The target was a DUF1573 domain-containing protein from a Saprospiraceae bacterium, possibly just one domain of the full protein. Its binding site lay across several beta strands and neighbouring loops, where hydrophobic side chains mixed with polar ones and with exposed backbone groups.

Target sequence: MPRATVRFDSAFYDFGTVREGAMVKHTFHFQNTGDQPYVIQDVKTSCGCTVPIWPKDTIPPGASGEINVEFNTNGKMGLQLKVIRVIGNSDPPQAMLQMSGEVRPGRKRKNKGH

Starting design, a 68-residue minibinder: GEEEKIRIAKKFLRKLIAYNIEFAKTGNADIENLKEQFAELEEMLPKYKKAFEAAKERAIKIVEEKQQ

The two are predicted to dock like this:
């Protein structure tokens, strides 16, 4: 059973510090470096707060692709690590991507008295 | 690779524990979030699950002692 070979430019993203309510967005770039077509079968995350978008079509040998990830920080506080598993016909069959950073409390709304 | 994931996990783990110890001093530690982040570390490095579980239990004890 022939397997694809995939290489990600970087498997991790440090989003630094954001305030609760921010949407953390990142694009992971990969290339099919083998001689077999690459198909992403699924992308799994640990919670619904992290939503991936990936190419559904076959990635030909030598071609590149992107996985776009959004992490909704609403309801999240403190240090955060998010693991994203990219499942496909590669060897190994799963690629592991990570995002990490800190979510600070939202700024309290200041009302100017009149 | 695996070596790089280990470096990232160690840095995050140190921050995670220190963060919760500091928040425990003011009664503001979040044990549930701490558990959630250990689950993410175990997903990242499943080979080290037992080590992460041991570290989690130790961290929870320290945080709980600080909050008393």
């Amino acid at each position: 059973m022939p397997r694809a070979t995939v290489r990600f430019d970087s498997a991790f993203y440090d989003f630094g510090t954001v305030r609760e309510g921010a949407m953390v967005k990142h694009t992971f770039h990969f290339q099919n470096t083998g001689d077999q077509p690459y198909v992403i079968q699924d992308v799994k995350t640990s919670c619904g707060c992290t939503v991936p978008i990936w190419p559904k079509d076959t990635i030909p040998p030598g071609a590149s692709g992107e996985i776009n990830v959004e992490f909704n920080t609403n309801g999240k506080m403190g240090l955060q690590l998010k693991v994203i598993r990219v499942i496909g016909n590669s060897d190994p069959p799963q690629a592991m991507l990570q995002m990490s950073g800190e979510v600070r409390p939202g700024r309290k709304r200041k009302n100017k008295g009149h | 690779g695996e070596e790089e994931k280990i470096r990232i996990a160690k840095k995050f783990l140190r921050k995670l524990i220190a963060y919760n110890i500091e928040f425990a001093k003011t009664g503001n530690a979040d044990i549930e979030n701490l558990k959630e982040q250990f689950a993410e570390l175990e997903e990242m490095l499943p080979k080290y699950k037992k080590a992460f579980e041991a570290a989690k239990e130790r961290a929870i004890k320290i945080v709980e002692e600080k909050q008393q």

The binder laid two helices against this site, mainly along the target strand running from Leu79 to Arg85. Each variant was made from the best design so far, called the current lead, and compared with it. All the structures and outcomes here came from computer prediction, and none was measured in a laboratory.

With Gln37His in the binder's second helix, one would expect weaker binding than with the starting design. Gln37 had rested against target Leu79 and Gln80 and hydrogen-bonded to the backbone of Leu81. The histidine variant could not be placed on the target with confidence, so its contacts were unknown. A shorter, stiffer side chain may have been unable to reach that backbone. Gln37 stayed.

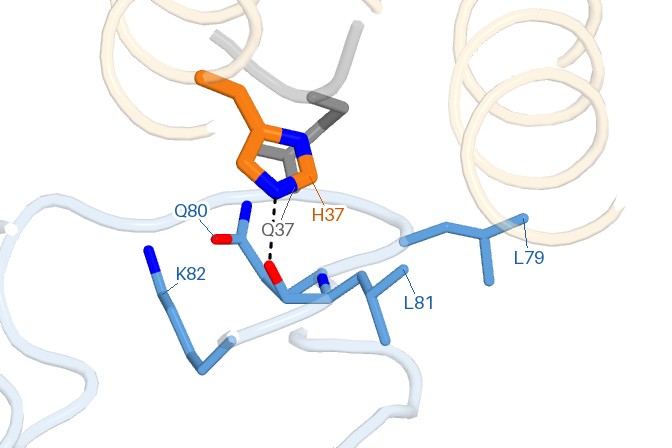
Gln37His is shown near target Leu79, Gln80, Leu81 and Lys82, with the old side chain gray, the new one orange and the target's residues blue. Each close-up shows one of several predicted models, with close polar atoms joined by dashes; only those that persist from model to model count as bonds in the text.

Glu43Ile, farther along the second helix, was predicted to enhance affinity. The glutamate had touched target Val83 and formed a salt bridge with Arg85. Isoleucine kept only the Val83 contact, while binder Met44 also reached Val83 and binder Lys5 met target Met96. A nonpolar neighbour for the valine was apparently worth more than the ion pair, which fits the modest value of many salt bridges exposed to water. This variant became the current lead.

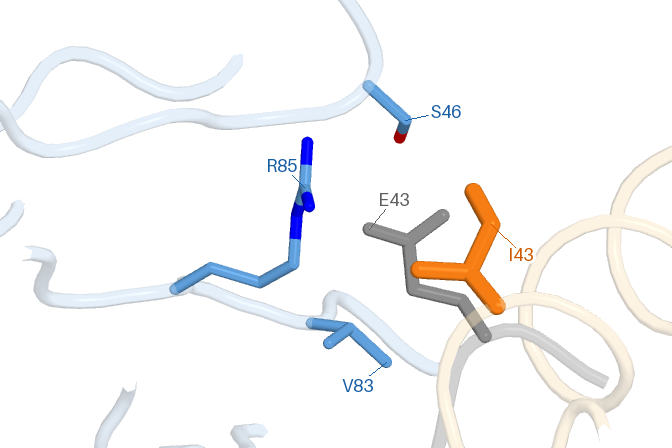
Glu43Ile is shown with target Ser46, Val83 and Arg85.

Carrying Met44Glu, the binder was predicted to bind far worse than the current lead. Met44, in the second helix, had lain against target Val83 and Gln98, and with glutamate there no reliable complex emerged. The likely cost was putting a charge on a partly hydrophobic surface, where it would lose water without gaining a partner. Methionine was retained.

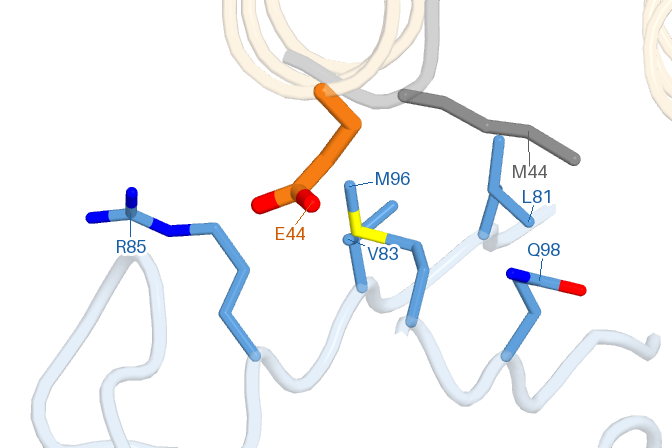
Met44Glu, laid onto the earlier design's pose, is shown with target Leu81, Val83, Arg85, Met96 and Gln98.

When Gln37Leu was introduced, the modelled binder became a much looser partner. In the current lead, Gln37 hydrogen-bonded to target Gln80 and the Leu81 backbone. Leucine still touched Leu79, Gln80 and Leu81 but could make neither bond, and contacts gained elsewhere, such as binder Phe23 with target Met77, did not compensate. Taken with the histidine result, this suggested that the position needed a well-placed amide, so Gln37 remained.

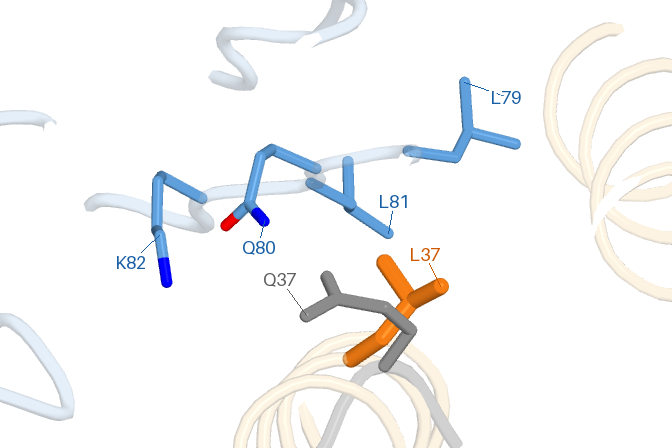
Gln37Leu is shown with target Leu79, Gln80, Leu81 and Lys82.

For Asn33Phe, early in the second helix, predicted affinity fell steeply. Asn33 had hydrogen-bonded to target Gln80 and to the backbone of Met77 and Leu79. The variant had no dependable binding arrangement to inspect, but a bulky ring with no donor or acceptor was plausibly a poor match for those polar groups. The substitution was dropped.

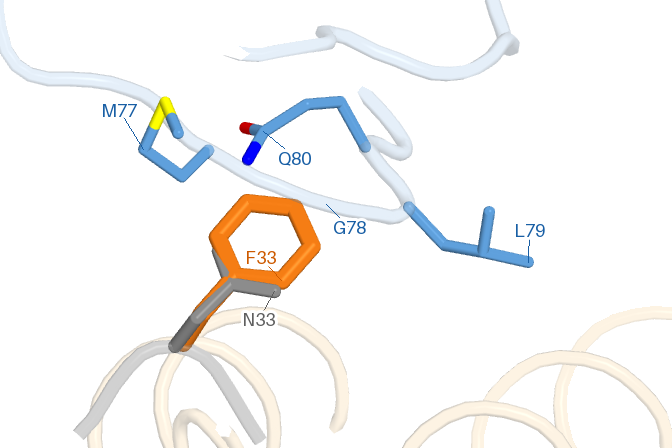
Asn33Phe, laid onto the earlier design's pose, is shown with target Met77, Gly78, Leu79 and Gln80.

Phe12Tyr, in the binder's first helix, impaired predicted binding. The phenylalanine had nestled against target Leu79, Gln80, Leu81 and Ser100. Tyrosine kept all but Ser100 and added hydrogen bonds to the backbone of Gln80 and Leu81, yet binder Ile8 lost touch with the target's own Phe12, and binder Met44 with target Val83. Making room for the hydroxyl may have disturbed more packing than the new bonds repaid. The current lead was unchanged.

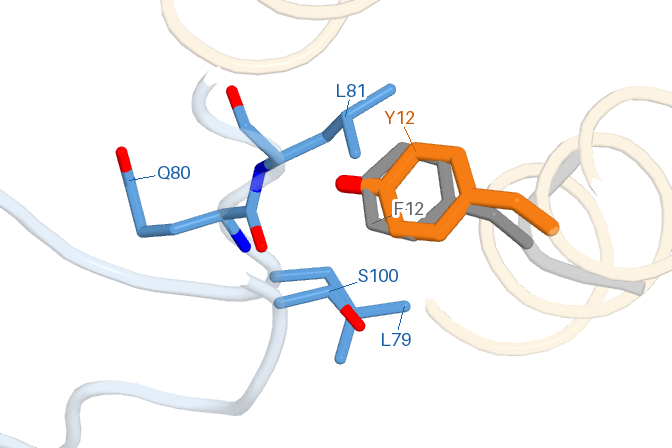
Binder Phe12Tyr is shown with target Leu79, Gln80, Leu81 and Ser100.

With Phe12Ile, the binder would be expected to hold the target far more weakly. The ring's contacts with target Leu79, Gln80, Leu81 and Ser100 gave way to a complex too uncertain to interpret. Since isoleucine is also hydrophobic, the ring's size and flat shape probably mattered, and phenylalanine was kept.

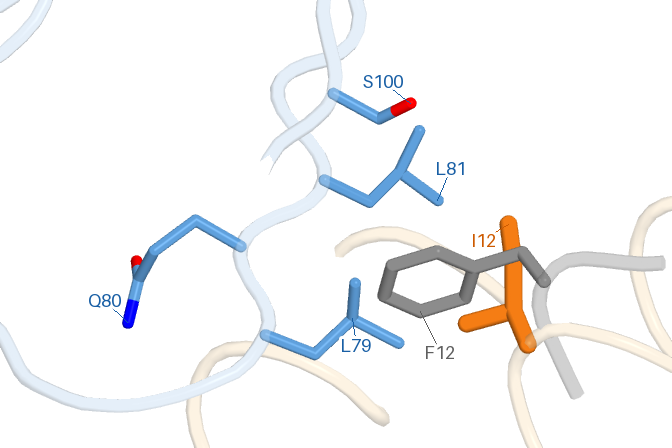
Binder Phe12Ile is shown with target Leu79, Gln80, Leu81 and Ser100.

Leu16Phe, one turn along the first helix, was computed to reduce affinity sharply. Leu16 only grazed target Leu79 in the current lead, whereas phenylalanine pressed against it. Binder Phe23 gained target Met77, but binder Phe12 lost target Ser100, Lys5 lost Met96, and Asn33 lost its bond to the Leu79 backbone. The larger side chain may have wedged its neighbours out of position. Leu16 stayed.

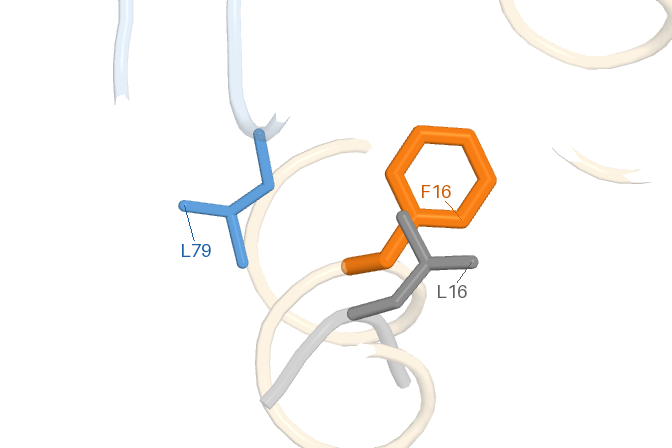
Leu16Phe is shown with target Leu79.

Bearing Phe12Gln, the binder was predicted to bind much worse than the current lead. Where the ring had covered target Leu79 through Leu81, glutamine merely brushed Leu81 and Gln98. Contacts also disappeared on either side, including binder Ile8 with target Phe12 and binder Tyr19 with target Glu102. A flexible polar side chain seemed unable to anchor the first helix, and it was not adopted.

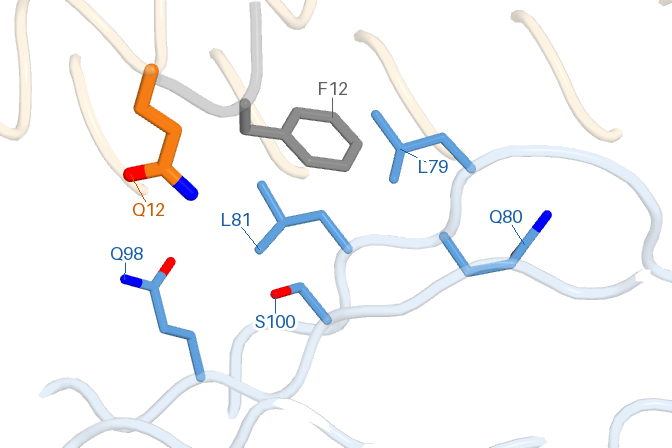
Binder Phe12Gln is shown with target Leu79, Gln80, Leu81, Gln98 and Ser100.

Once Phe12Val was built into the binder, the target was predicted to find it a far looser partner. The modelling did not settle on a trustworthy complex. Valine, smaller still than isoleucine, presumably could not span the surface between target Leu79 and Leu81 as the ring had. The current lead stood.

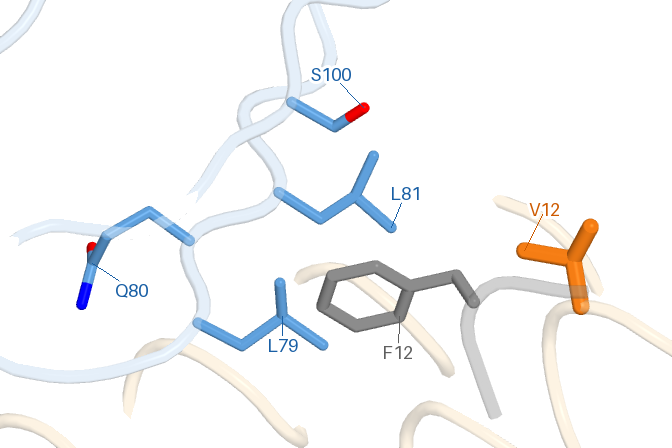
Binder Phe12Val is shown with target Leu79, Gln80, Leu81 and Ser100.

For Ile8Phe, near the start of the first helix, predicted affinity rose. Isoleucine had touched only target Phe12, while the new ring also reached target Leu81 and Ser100. Binder Phe12 gave up Ser100, and the Lys5 contact with target Met96 and the Asn33 bond to the target Leu79 backbone were lost. Those same losses had accompanied Leu16Phe, so they alone could not account for either result. Here the ring probably paid its way by covering more hydrophobic surface. The variant, Ile8Phe/Glu43Ile relative to the start, became the current lead.

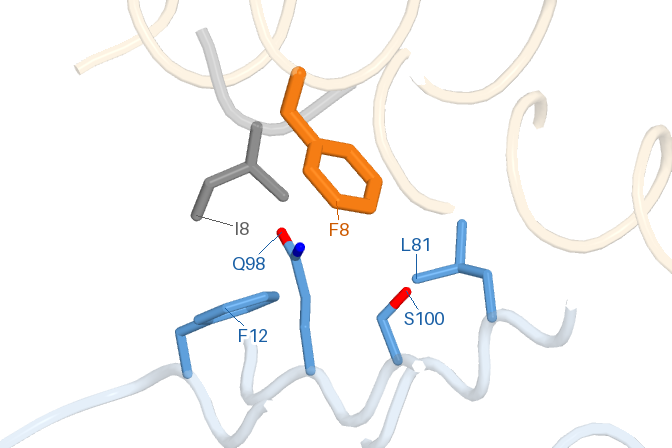
Ile8Phe is shown with target Phe12, Leu81, Gln98 and Ser100.

Phe12Ile, tried again with Phe8 now beside it, greatly impaired predicted binding. This time the contacts could be read: isoleucine touched target Leu79 and Leu81 but missed Gln80. Binder Tyr19 lost its packing against target Glu102, and binder Gln37 its bond to Gln80, although binder Glu40 gained a salt bridge with target Lys82. The ring at position 8 evidently could not stand in for the one at 12, and both were kept.

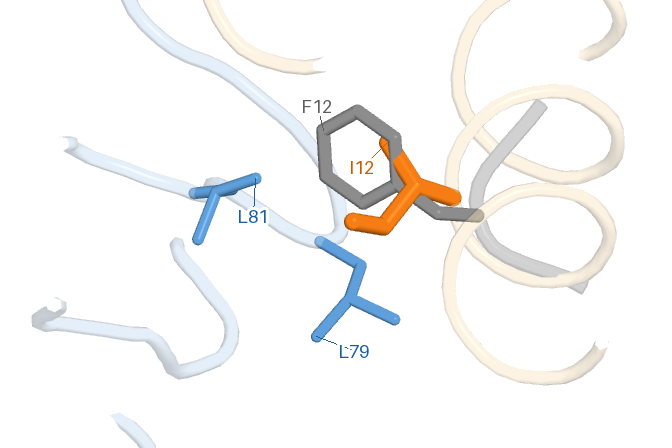
Binder Phe12Ile is shown with target Leu79 and Leu81, with the old binder laid onto the new pose.

With Tyr19Phe, later in the first helix, one would expect binding about as tight as the current lead's. Both rings lay against target Gly78 and Glu102, but only tyrosine could hydrogen-bond to Glu102. That bond apparently added little, perhaps because water could satisfy the glutamate equally well. With no clear gain, Tyr19 stayed.

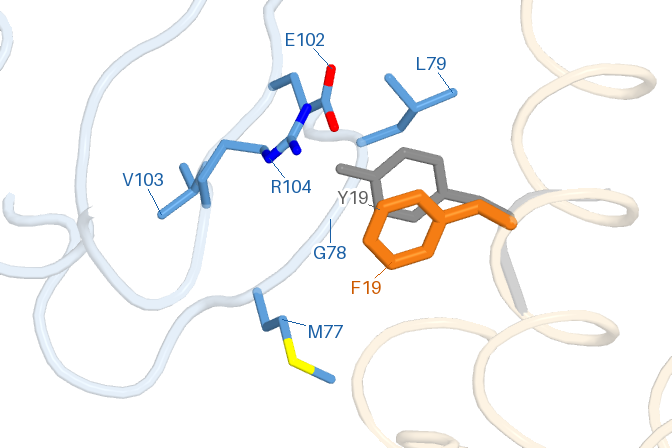
Tyr19Phe is shown with target Met77, Gly78, Leu79, Glu102, Val103 and Arg104.

Met44Ile was an affinity-reducing substitution in the prediction. Methionine now lay against target Met96 and Gln98, and isoleucine kept both while adding Val83. Nearby, binder Ile43 gained target Met96, and binder Glu40 gained Val83 but lost its packing on Lys82. These contacts did not explain the decline, though a side chain branched close to the backbone may have fitted less comfortably than flexible methionine. Met44 was retained.

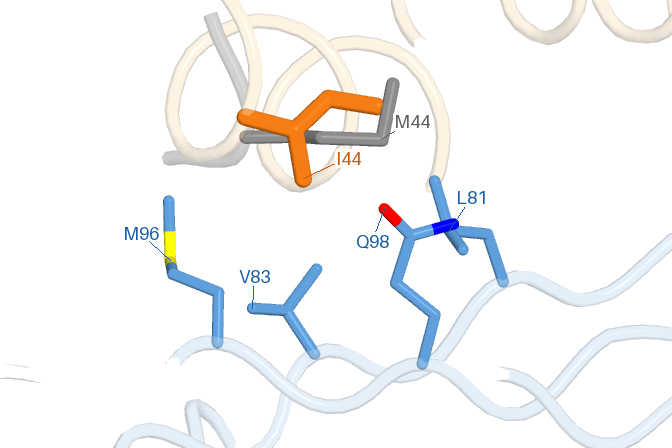
Met44Ile is shown with target Leu81, Val83, Met96 and Gln98.

Carrying Glu40Ala, in the middle of the second helix, the binder was predicted to bind much like the current lead. Glu40 had hydrogen-bonded to target Ser46 and the Val83 backbone and touched Leu81 and Lys82. Alanine kept only Leu81, while binder Ile43 picked up target Ser46. The glutamate's bonds may have just repaid the cost of taking its charge out of water, and alanine also suits a helix well. Glu40 was left in place.

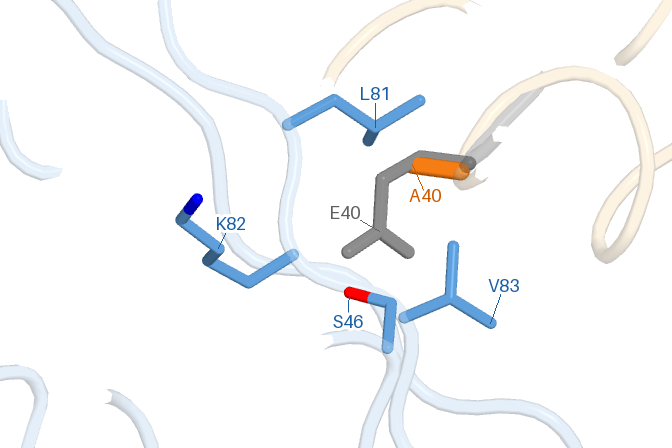
Glu40Ala is shown with target Ser46, Leu81, Lys82 and Val83.

When Asn28Arg was placed in the loop between the helices, the modelled binder remained an essentially unchanged partner. Asparagine had made no consistent contact with the target, and arginine only skimmed target Met77. The position probably lay too far out to matter much, and the substitution was not carried forward.

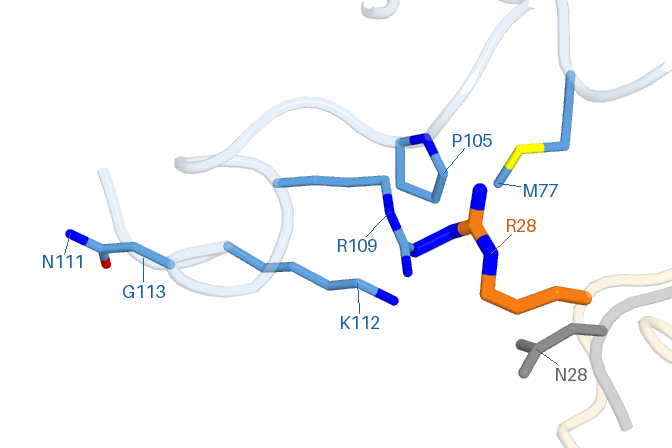
Asn28Arg is shown with target Met77, Pro105, Arg109, Asn111, Lys112 and Gly113.

For binder Phe12Ser, predicted affinity dropped a long way. The ring had packed against target Leu79, Gln80 and Leu81, and without it no convincing complex was found. Small, polar serine would offer almost nothing to those leucines, in keeping with the other losses at this position. Phenylalanine stayed.

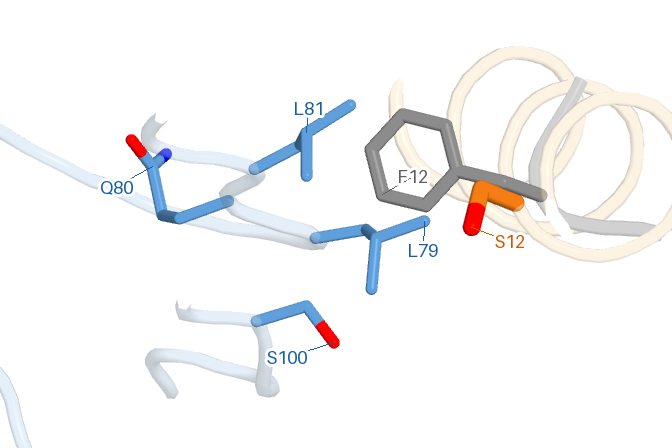
Binder Phe12Ser is shown with target Leu79, Gln80, Leu81 and Ser100.

Asn33Gln improved predicted binding to the target. In the current lead, asparagine hydrogen-bonded to target Gln80 and the Met77 backbone. Glutamine, one carbon longer, gave up Gln80, kept the Met77 bond, reached the backbone of Gly75 and lay against Lys76. Binder Phe23 also gained target Gly78. Unlike phenylalanine here, glutamine preserved the amide, and its extra reach seemed to suit the target loop. This variant became the current lead.

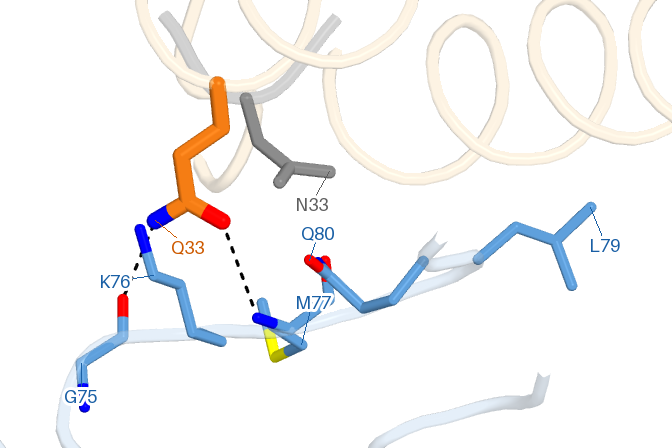
Asn33Gln is shown with target Gly75, Lys76, Met77, Leu79 and Gln80.

With Glu40Met, one would expect a weaker grip on the target than the current lead's. Methionine touched target Ser46, Leu81 and Val83, but lost Lys82 and the hydrogen bonds to Ser46 and the Val83 backbone. Alanine had lost those bonds without penalty, so their absence was an incomplete explanation. More likely, a long nonpolar side chain covered polar groups without satisfying them, whereas alanine left room for water. Glu40 was kept.

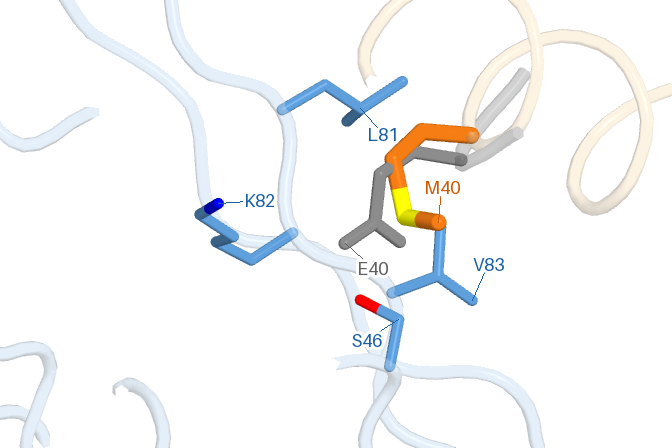
Glu40Met is shown with target Ser46, Leu81, Lys82 and Val83.

The best design overall was Ile8Phe/Asn33Gln/Glu43Ile, which had a confidently modelled interface and was predicted to bind far better than the starting design.

Final sequence: GEEEKIRFAKKFLRKLIAYNIEFAKTGNADIEQLKEQFAELEIMLPKYKKAFEAAKERAIKIVEEKQQ

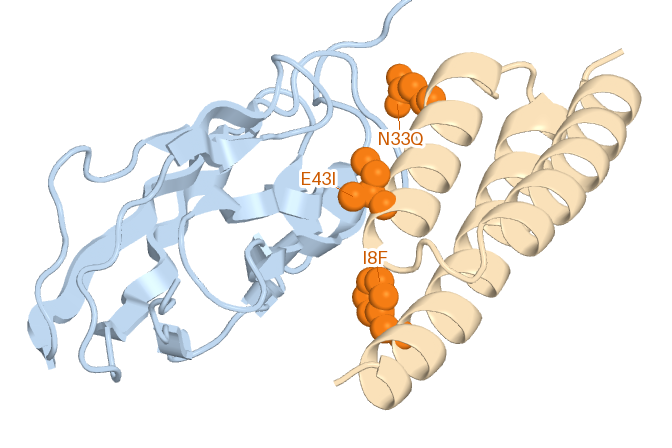
The whole final complex is shown with the target pale blue, the binder pale orange and the side chains that differ from the start as orange spheres.

Taken together, the predictions favored a hydrophobic centre built around target Leu79 and Leu81. Binder position 12 called for phenylalanine, since smaller or polar replacements were very costly and even tyrosine fell short. A second phenylalanine at binder position 8 extended that packing toward target Phe12. On the other helix, the predictions preferred isoleucine to glutamate at 43, beside target Val83, and methionine to isoleucine or glutamate at 44, beside target Met96 and Gln98.

Where the target exposed its backbone, the predictions favored amides of the right length: glutamine at binder position 37 for target Leu81, and glutamine at 33 for the loop at Gly75 and Met77. They were indifferent to tyrosine or phenylalanine at binder position 19, glutamate or alanine at 40, and asparagine or arginine at 28, so a hydrogen bond in a model did not always signal an important one. They argued against a bulky ring at 16, a negative charge at 44, any replacement of the ring at 12, and large nonpolar side chains facing the target's polar groups at 33, 37 and 40.